Designing a Minibinder for a Ubiquitin-like Domain from Roseburia

We begin with a tyrosine. It sits on a helix of our target, a ubiquitin-like domain-containing protein from Roseburia, and it is the only tyrosine in a site that spans that helix and a neighbouring strand, mixing aliphatic side chains with acidic ones. Every structure and every conclusion about binding here comes from computational prediction, not from measurement.

Here is the target: MEEKVVVEFINDMKQTHVDLEIPLEITANDLVLALNEAYGLGMDTDNIFSCYLVAENPIAFLRGNKTLKEFGIRNGSYIIYRRA

And here is our starting minibinder, 93 residues long: QQQRQRRRERLRRKREEKEEEIEKKKKKFKKKAKKKLSSGSSSSVLVYRSIDAISFYDDEEDSEVTYTLIFLYNANTDRVWVIYEIPERRRQQ

Computed backbone of the complex, before any changes:
């Protein structure tokens, strides 16, 4: 059984946004890798545990092996790519 | 009255057909991903963003909604996940 939520993905570097329906059972690292590849964000994933996305609603740094559900991601969350 | 019921039945069947199409795409992607990752041992995840859009009828929008799909395979779990890229809908509200 797959739980899904709708979030807004914001690429702050390109000033673009898109709504995504994502499964909550994937990890933060899964999401980082997926969005990095799908949208060509240019992250250096050689050290994946140093790569992250910013979440709002709730506020979190999405990295590591915890699932999006464990971070509390929900319908209406924002997921933001910003350069550090 | 009866036309409305027939339309909803037809739309439900179309949605089921599209979900089956997505499952077939997941299986094809999984097969390719396992092959690629077995040859490149350092990565455990493969991602593919489909340019081919898939359309469903959305009862809330009363229209066909077209999605772009992002497939993710994780070799550690042997699972394929799909992220749906949703087109902007706010102009239809």

The binder's fourth strand pairs with the target's strand through backbone hydrogen bonds to Asp19 and Glu21. Its first and third strands face the target's helix, from Asp30 to our tyrosine, Tyr39. Each round makes a replacement in the running best, which at first is this starting design.

Round one is Ile86Thr. The binder's Ile86, in a loop just past the fourth strand, touches the target's Val6 and Asp19 and forms a backbone hydrogen bond with Asp19. Set against the running best, the variant is predicted to be an equivalent binder. Threonine loses the packing but keeps the hydrogen bond, which suggests that the backbone matters more here than the side chain.

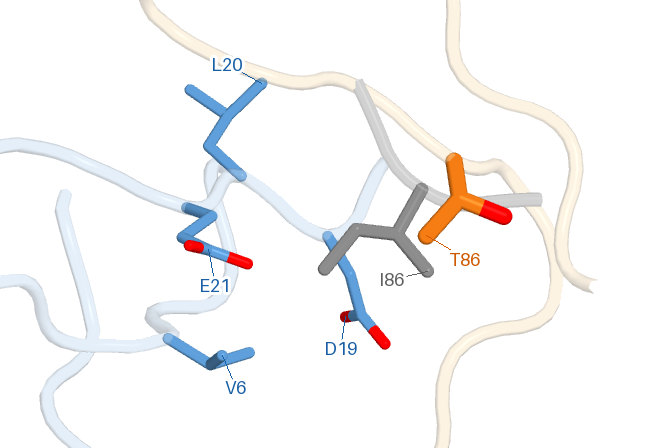
Ile86Thr near the target's Val6 and Asp19, with the old side chain gray, the new one orange and target residues blue. These views use one predicted model apiece and draw its polar contacts as dashes; the text goes by what most predictions agree on, which may be fewer bonds.

Next comes Glu85Val. Glu85, on the binder's fourth strand, lies against the target's Val18, Leu20 and Tyr39 and hydrogen-bonds to that tyrosine. The binder bearing valine is expected to engage the target about as tightly as the running best does. Valine keeps only Leu20, and the binder's Ile70 also loses Tyr39. Perhaps the preference of this branched residue for strands makes up the difference.

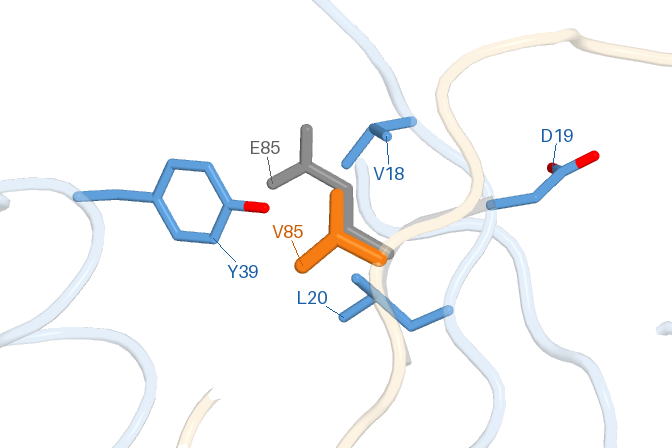
Glu85Val with the target's Val18, Leu20 and Tyr39.

Round three is Val45Ile, on the binder's first strand, where valine rests against the target's Leu33. In the modelled complex, this is an affinity-neutral change. Isoleucine meets the same leucine, so the extra carbon seems to add little.

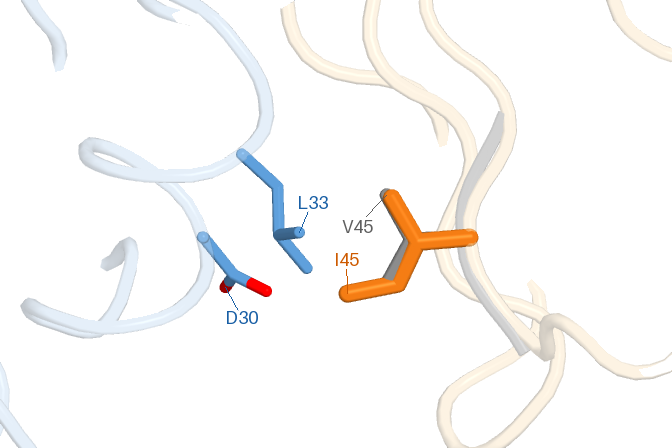
Val45Ile beside the target's Asp30 and Leu33.

Glu85Ala returns us to the glutamate that reaches the target's Val18, Leu20 and Tyr39. This variant is computed to be a weaker binder than the running best. Alanine only grazes those residues and is probably too small to stand in as valine does. The binder's first strand also trades contacts: Val45 and Val47 let go of the target's helix, while Arg49 forms a salt bridge with the target's Glu37.

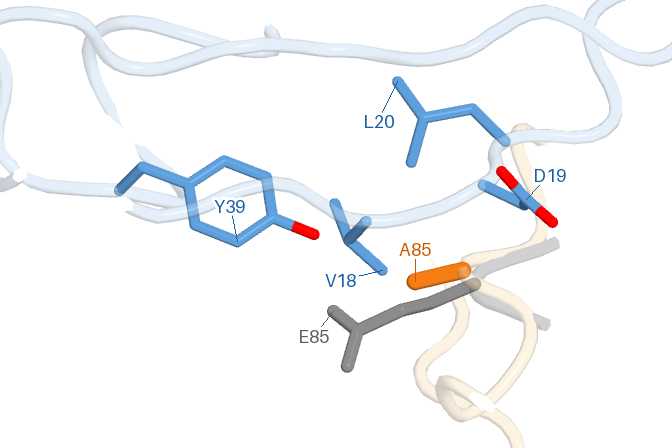
Glu85Ala with the target's Val18, Leu20 and Tyr39.

Glu85Leu puts a hydrophobic side chain of similar length in place of that same partner of Tyr39. The binder bearing it is predicted to engage the target far less tightly than the running best. Leucine touches the target's Leu20 and Tyr39 without a hydrogen bond, and the first strand makes a similar trade. Since valine also lacks that bond, the trouble may be leucine's shape, forked farther from the backbone.

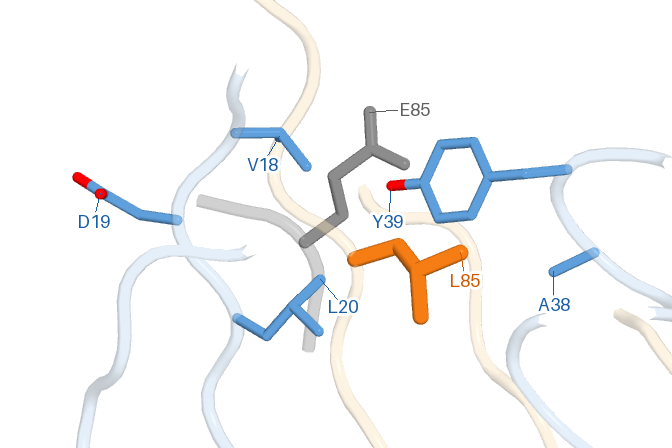
Glu85Leu among the target's Val18, Leu20, Ala38 and Tyr39.

With Glu85Tyr, an aromatic ring takes the glutamate's place beside the target's Val18, Leu20 and Tyr39. The prediction is a strongly affinity-reducing change. The ring reaches Val18 and Leu20 but misses Tyr39, and the binder's Val45 and Val47 again lose their helix contacts. It is plausibly too bulky for this spot.

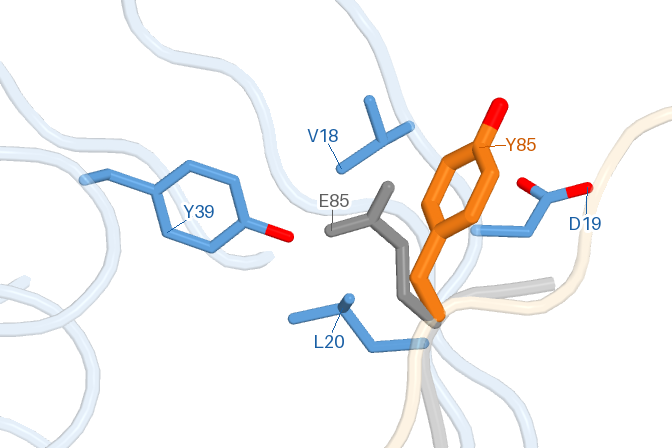
Glu85Tyr with the target's Val18, Leu20 and Tyr39.

Round seven moves one residue along, to Tyr84Arg. The binder's Tyr84 lies against the target's Glu21 and shares a backbone hydrogen bond with it. Set against the running best, the variant is modelled as an equivalent binder. Arginine preserves both interactions and adds a salt bridge to Glu21, which may be worth little because water competes for surface charges.

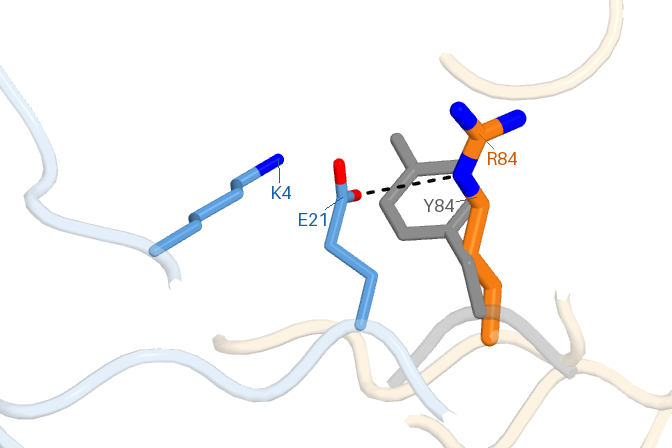
Tyr84Arg near the target's Lys4 and Glu21.

Now Ile83Trp. Also on the binder's fourth strand, Ile83 nestles against the target's Leu20 and Ile22. With tryptophan, the binder is expected to hold the target much less tightly than the running best does. The ring touches the target's Ile22, Pro23, Ile26, Leu31, Ala34 and Leu35 but gives up Leu20, and the binder's Arg49 loses Ala38. Reaching more residues need not mean fitting well: the ring likely wedges into a space suited to something smaller.

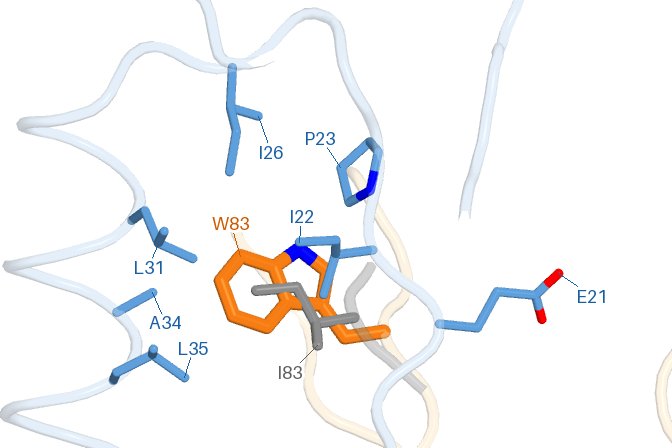
Ile83Trp among the target's Ile22, Pro23, Ile26, Leu31, Ala34 and Leu35.

Ile83Lys brings a charge to that same contact with the target's Leu20 and Ile22. This is computed to be a strongly affinity-reducing change. No reliable bound arrangement emerges, so we cannot read off new contacts, but burying a charge among hydrophobic side chains is usually costly.

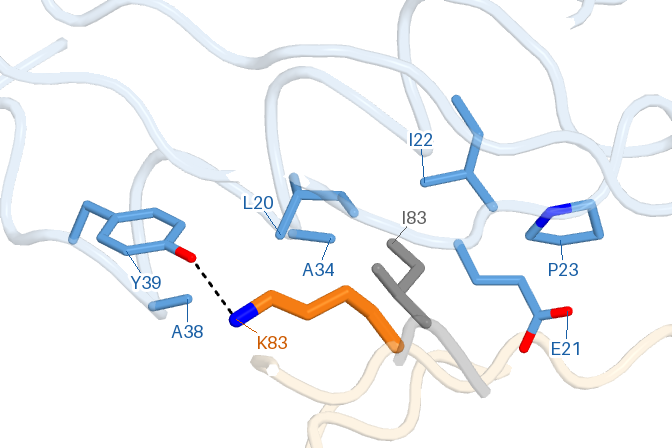
Ile83Lys with the target's Leu20, Ile22, Ala34 and Tyr39.

Round ten is Leu72His, on the binder's third strand, where leucine leans on the target's Asp30. The variant is predicted to be a weaker binder than the running best. Histidine hardly reaches Asp30, the binder shifts on the target, and Arg49 pairs with the target's Glu37 as the first-strand valines disengage. A flat, polar ring seems a poor substitute for leucine's packing, even beside an acid.

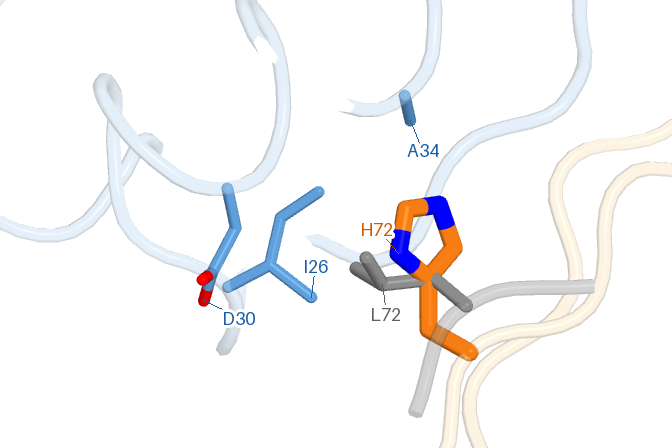
Leu72His near the target's Ile26, Asp30 and Ala34.

Glu85Trp sets the largest side chain where glutamate meets the target's Val18, Leu20 and Tyr39. The modelled binder engages the target far less tightly than the running best. Like tyrosine, tryptophan contacts Val18 and Leu20 but not Tyr39, and the first-strand valines lose their hold. Excess bulk is again the likely cause.

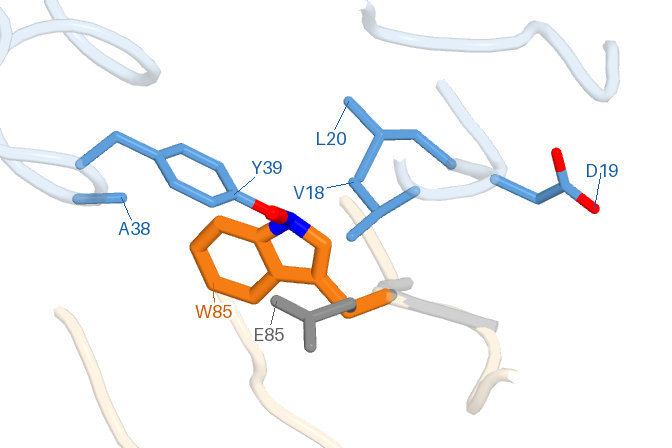
Glu85Trp among the target's Val18, Leu20, Ala38 and Tyr39.

Then comes Leu69Tyr, at a third-strand position of the binder that has no lasting contact with the target. The change is predicted to be affinity-neutral. Tyrosine makes no lasting contact either, presumably because this side chain points away from the interface.

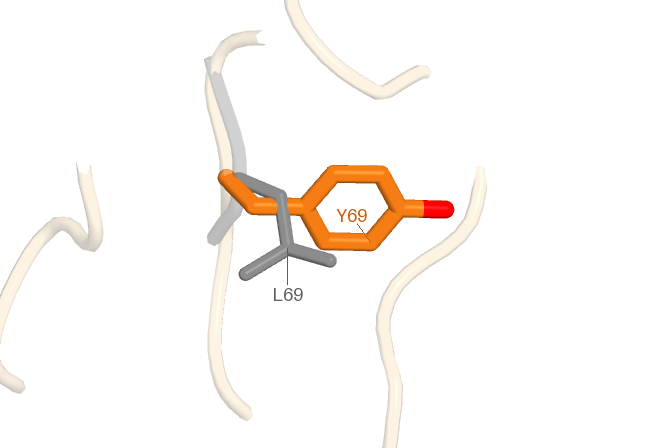
Leu69Tyr, with no target residue near enough to draw.

Round thirteen is Arg8Leu, in the binder's first helix, where the arginine has no steady partner on the target. Set against the running best, the variant is predicted to be a stronger binder, and we carry it forward. Leucine itself only brushes the target's Asp19, but the binder's Arg4 and Arg15 now form salt bridges with Asp19 and Glu21. Removing a charge from this arginine-rich helix may help it settle against the acidic strand. The binder's Val45 and Val47 lose their original contacts here too, so that loss alone cannot explain the earlier setbacks.

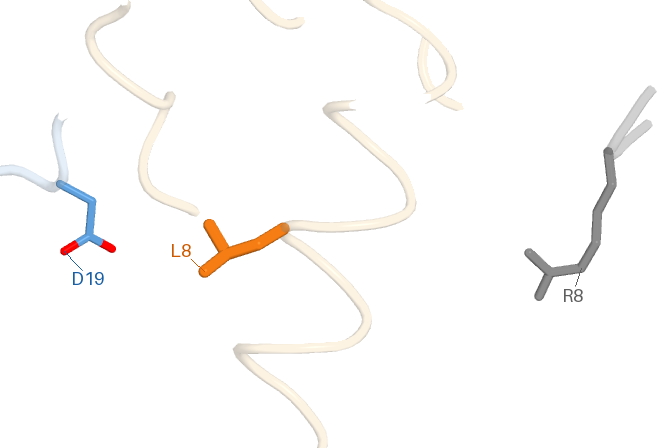
Arg8Leu near the target's Asp19, with the old binder laid onto the new pose.

On this new background we try Tyr84Leu, replacing the ring that lies along the target's Glu21. The binder bearing it is expected to engage the target less tightly than the running best. Leucine keeps the backbone bond and still touches Glu21, yet the new salt bridges from Arg4 and Arg15 disappear, and the binder's Glu85 loses its packing with Tyr39. Tyrosine and arginine are both long with polar ends, which may suit these charged surroundings better.

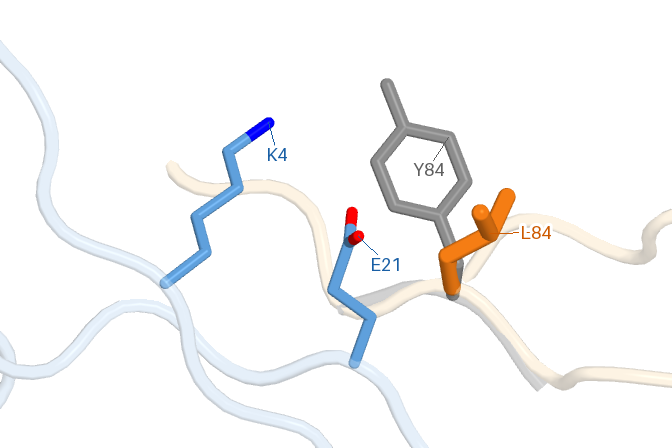
Tyr84Leu near the target's Lys4 and Glu21.

Next is Val47Asn, on the binder's first strand, where valine now contacts the target's Leu33. In the computed complex, this is a strongly affinity-reducing change. Asparagine finds no steady partner, and the salt bridges from the binder's Arg4 and Arg15 are lost. Being polar and a poor strand former, it probably undermines both the hydrophobic contact and the sheet beneath.

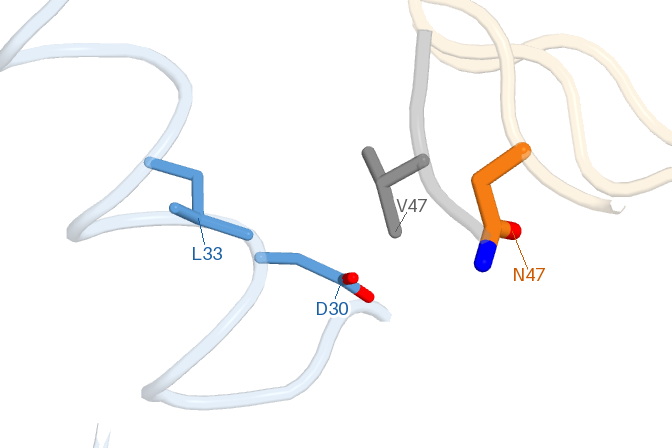
Val47Asn beside the target's Asp30 and Leu33.

Round sixteen is Ile70Leu. In the running best, this third-strand isoleucine covers the target's Ala34 and Ala38. The variant is predicted to be an equivalent binder. Leucine retains only Ala38, which suggests that the position tolerates some reshaping of an aliphatic side chain.

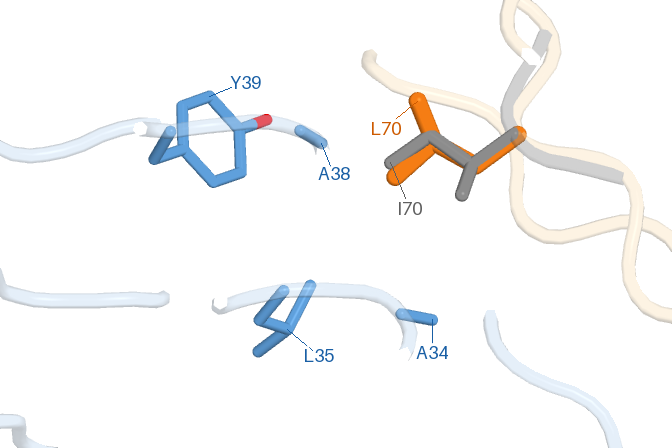
Ile70Leu with the target's Ala34, Leu35, Ala38 and Tyr39.

Ile86His revisits the loop residue that touches the target's Val6 and Asp19. The binder bearing histidine is modelled as engaging the target about as tightly as the running best. It gives up Val6, stays against Asp19 and adds a hydrogen bond to the target's Glu21, while the first-strand valines recover their original contacts. As with threonine, the backbone bond to Asp19 survives, and that may be what counts.

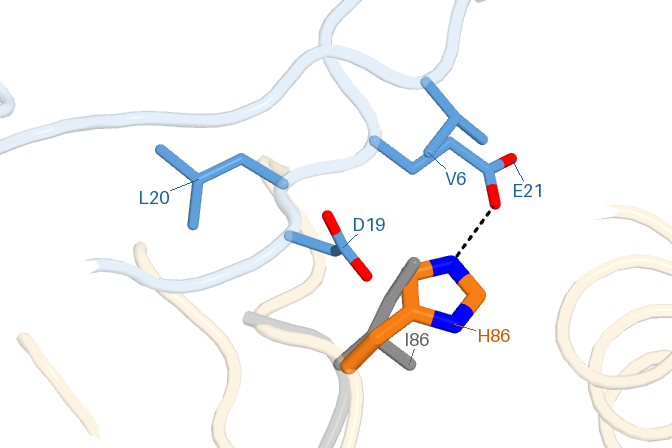
Ile86His near the target's Val6, Asp19 and Glu21.

Round eighteen is Ala53Gly, in a binder loop that makes no steady contact with the target. This is predicted to be an affinity-enhancing change, and we keep it. Glycine makes no steady contact either. The binder's Val45 regains the target's Leu33 and Val47 regains Ala34 and Glu37, while Arg49 releases Glu37. Ile86His does the same without a gain, so the contacts do not explain the result. Glycine may simply let the loop turn more easily.

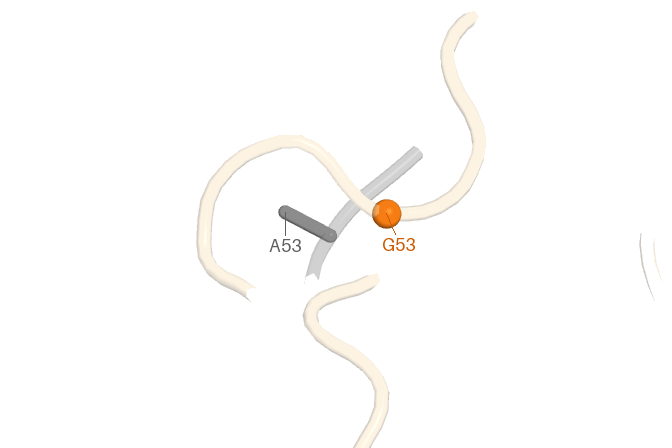
Ala53Gly, with no target residue near enough to draw.

Our best design is therefore Arg8Leu + Ala53Gly, predicted to bind far better than the start, with a confidently modelled interface. Neither replaced residue starts out in steady contact with the target.

Here is its sequence: QQQRQRRLERLRRKREEKEEEIEKKKKKFKKKAKKKLSSGSSSSVLVYRSIDGISFYDDEEDSEVTYTLIFLYNANTDRVWVIYEIPERRRQQ

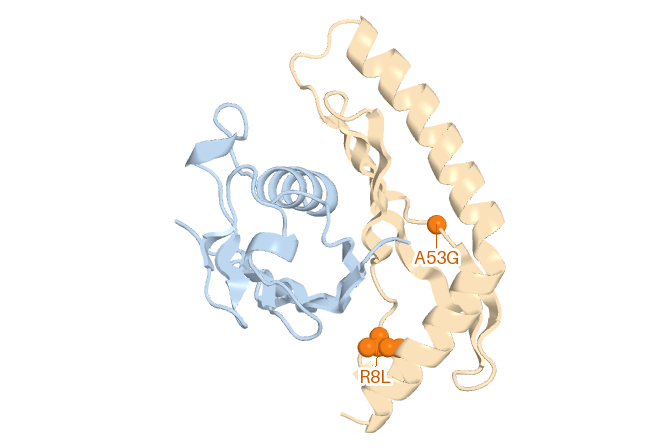
The whole final complex, with the target pale blue, the binder pale orange and the replaced positions as orange spheres.

So what does this target want? The predictions favor a binder strand that pairs with the target's Asp19 and Glu21 through the backbone of positions 86 and 84. Position 86 accepts varied side chains, while 84 does best with something long and polar-tipped. At 83 they favor isoleucine against the target's Leu20 and Ile22, avoiding a large ring or a charge. At 85 they favor glutamate, reaching Tyr39, or compact valine, and disfavor alanine, leucine, tyrosine and tryptophan.

Against the target's helix, they favor aliphatic side chains at binder positions 45, 47, 70 and 72, and warn against asparagine at 47 or histidine at 72. The binder's Trp81, beside the target's Pro23 and Ile26, and its Asn74, bonded to Asp30, persist but go untested. Around the rim, the favored design offers arginines to the target's acids: Arg4 to Asp19, Arg12 and Arg15 to Glu21, and Arg79 to Glu25. Supporting all this, the predictions favor leucine at position 8 and glycine at 53, where the benefit is probably indirect.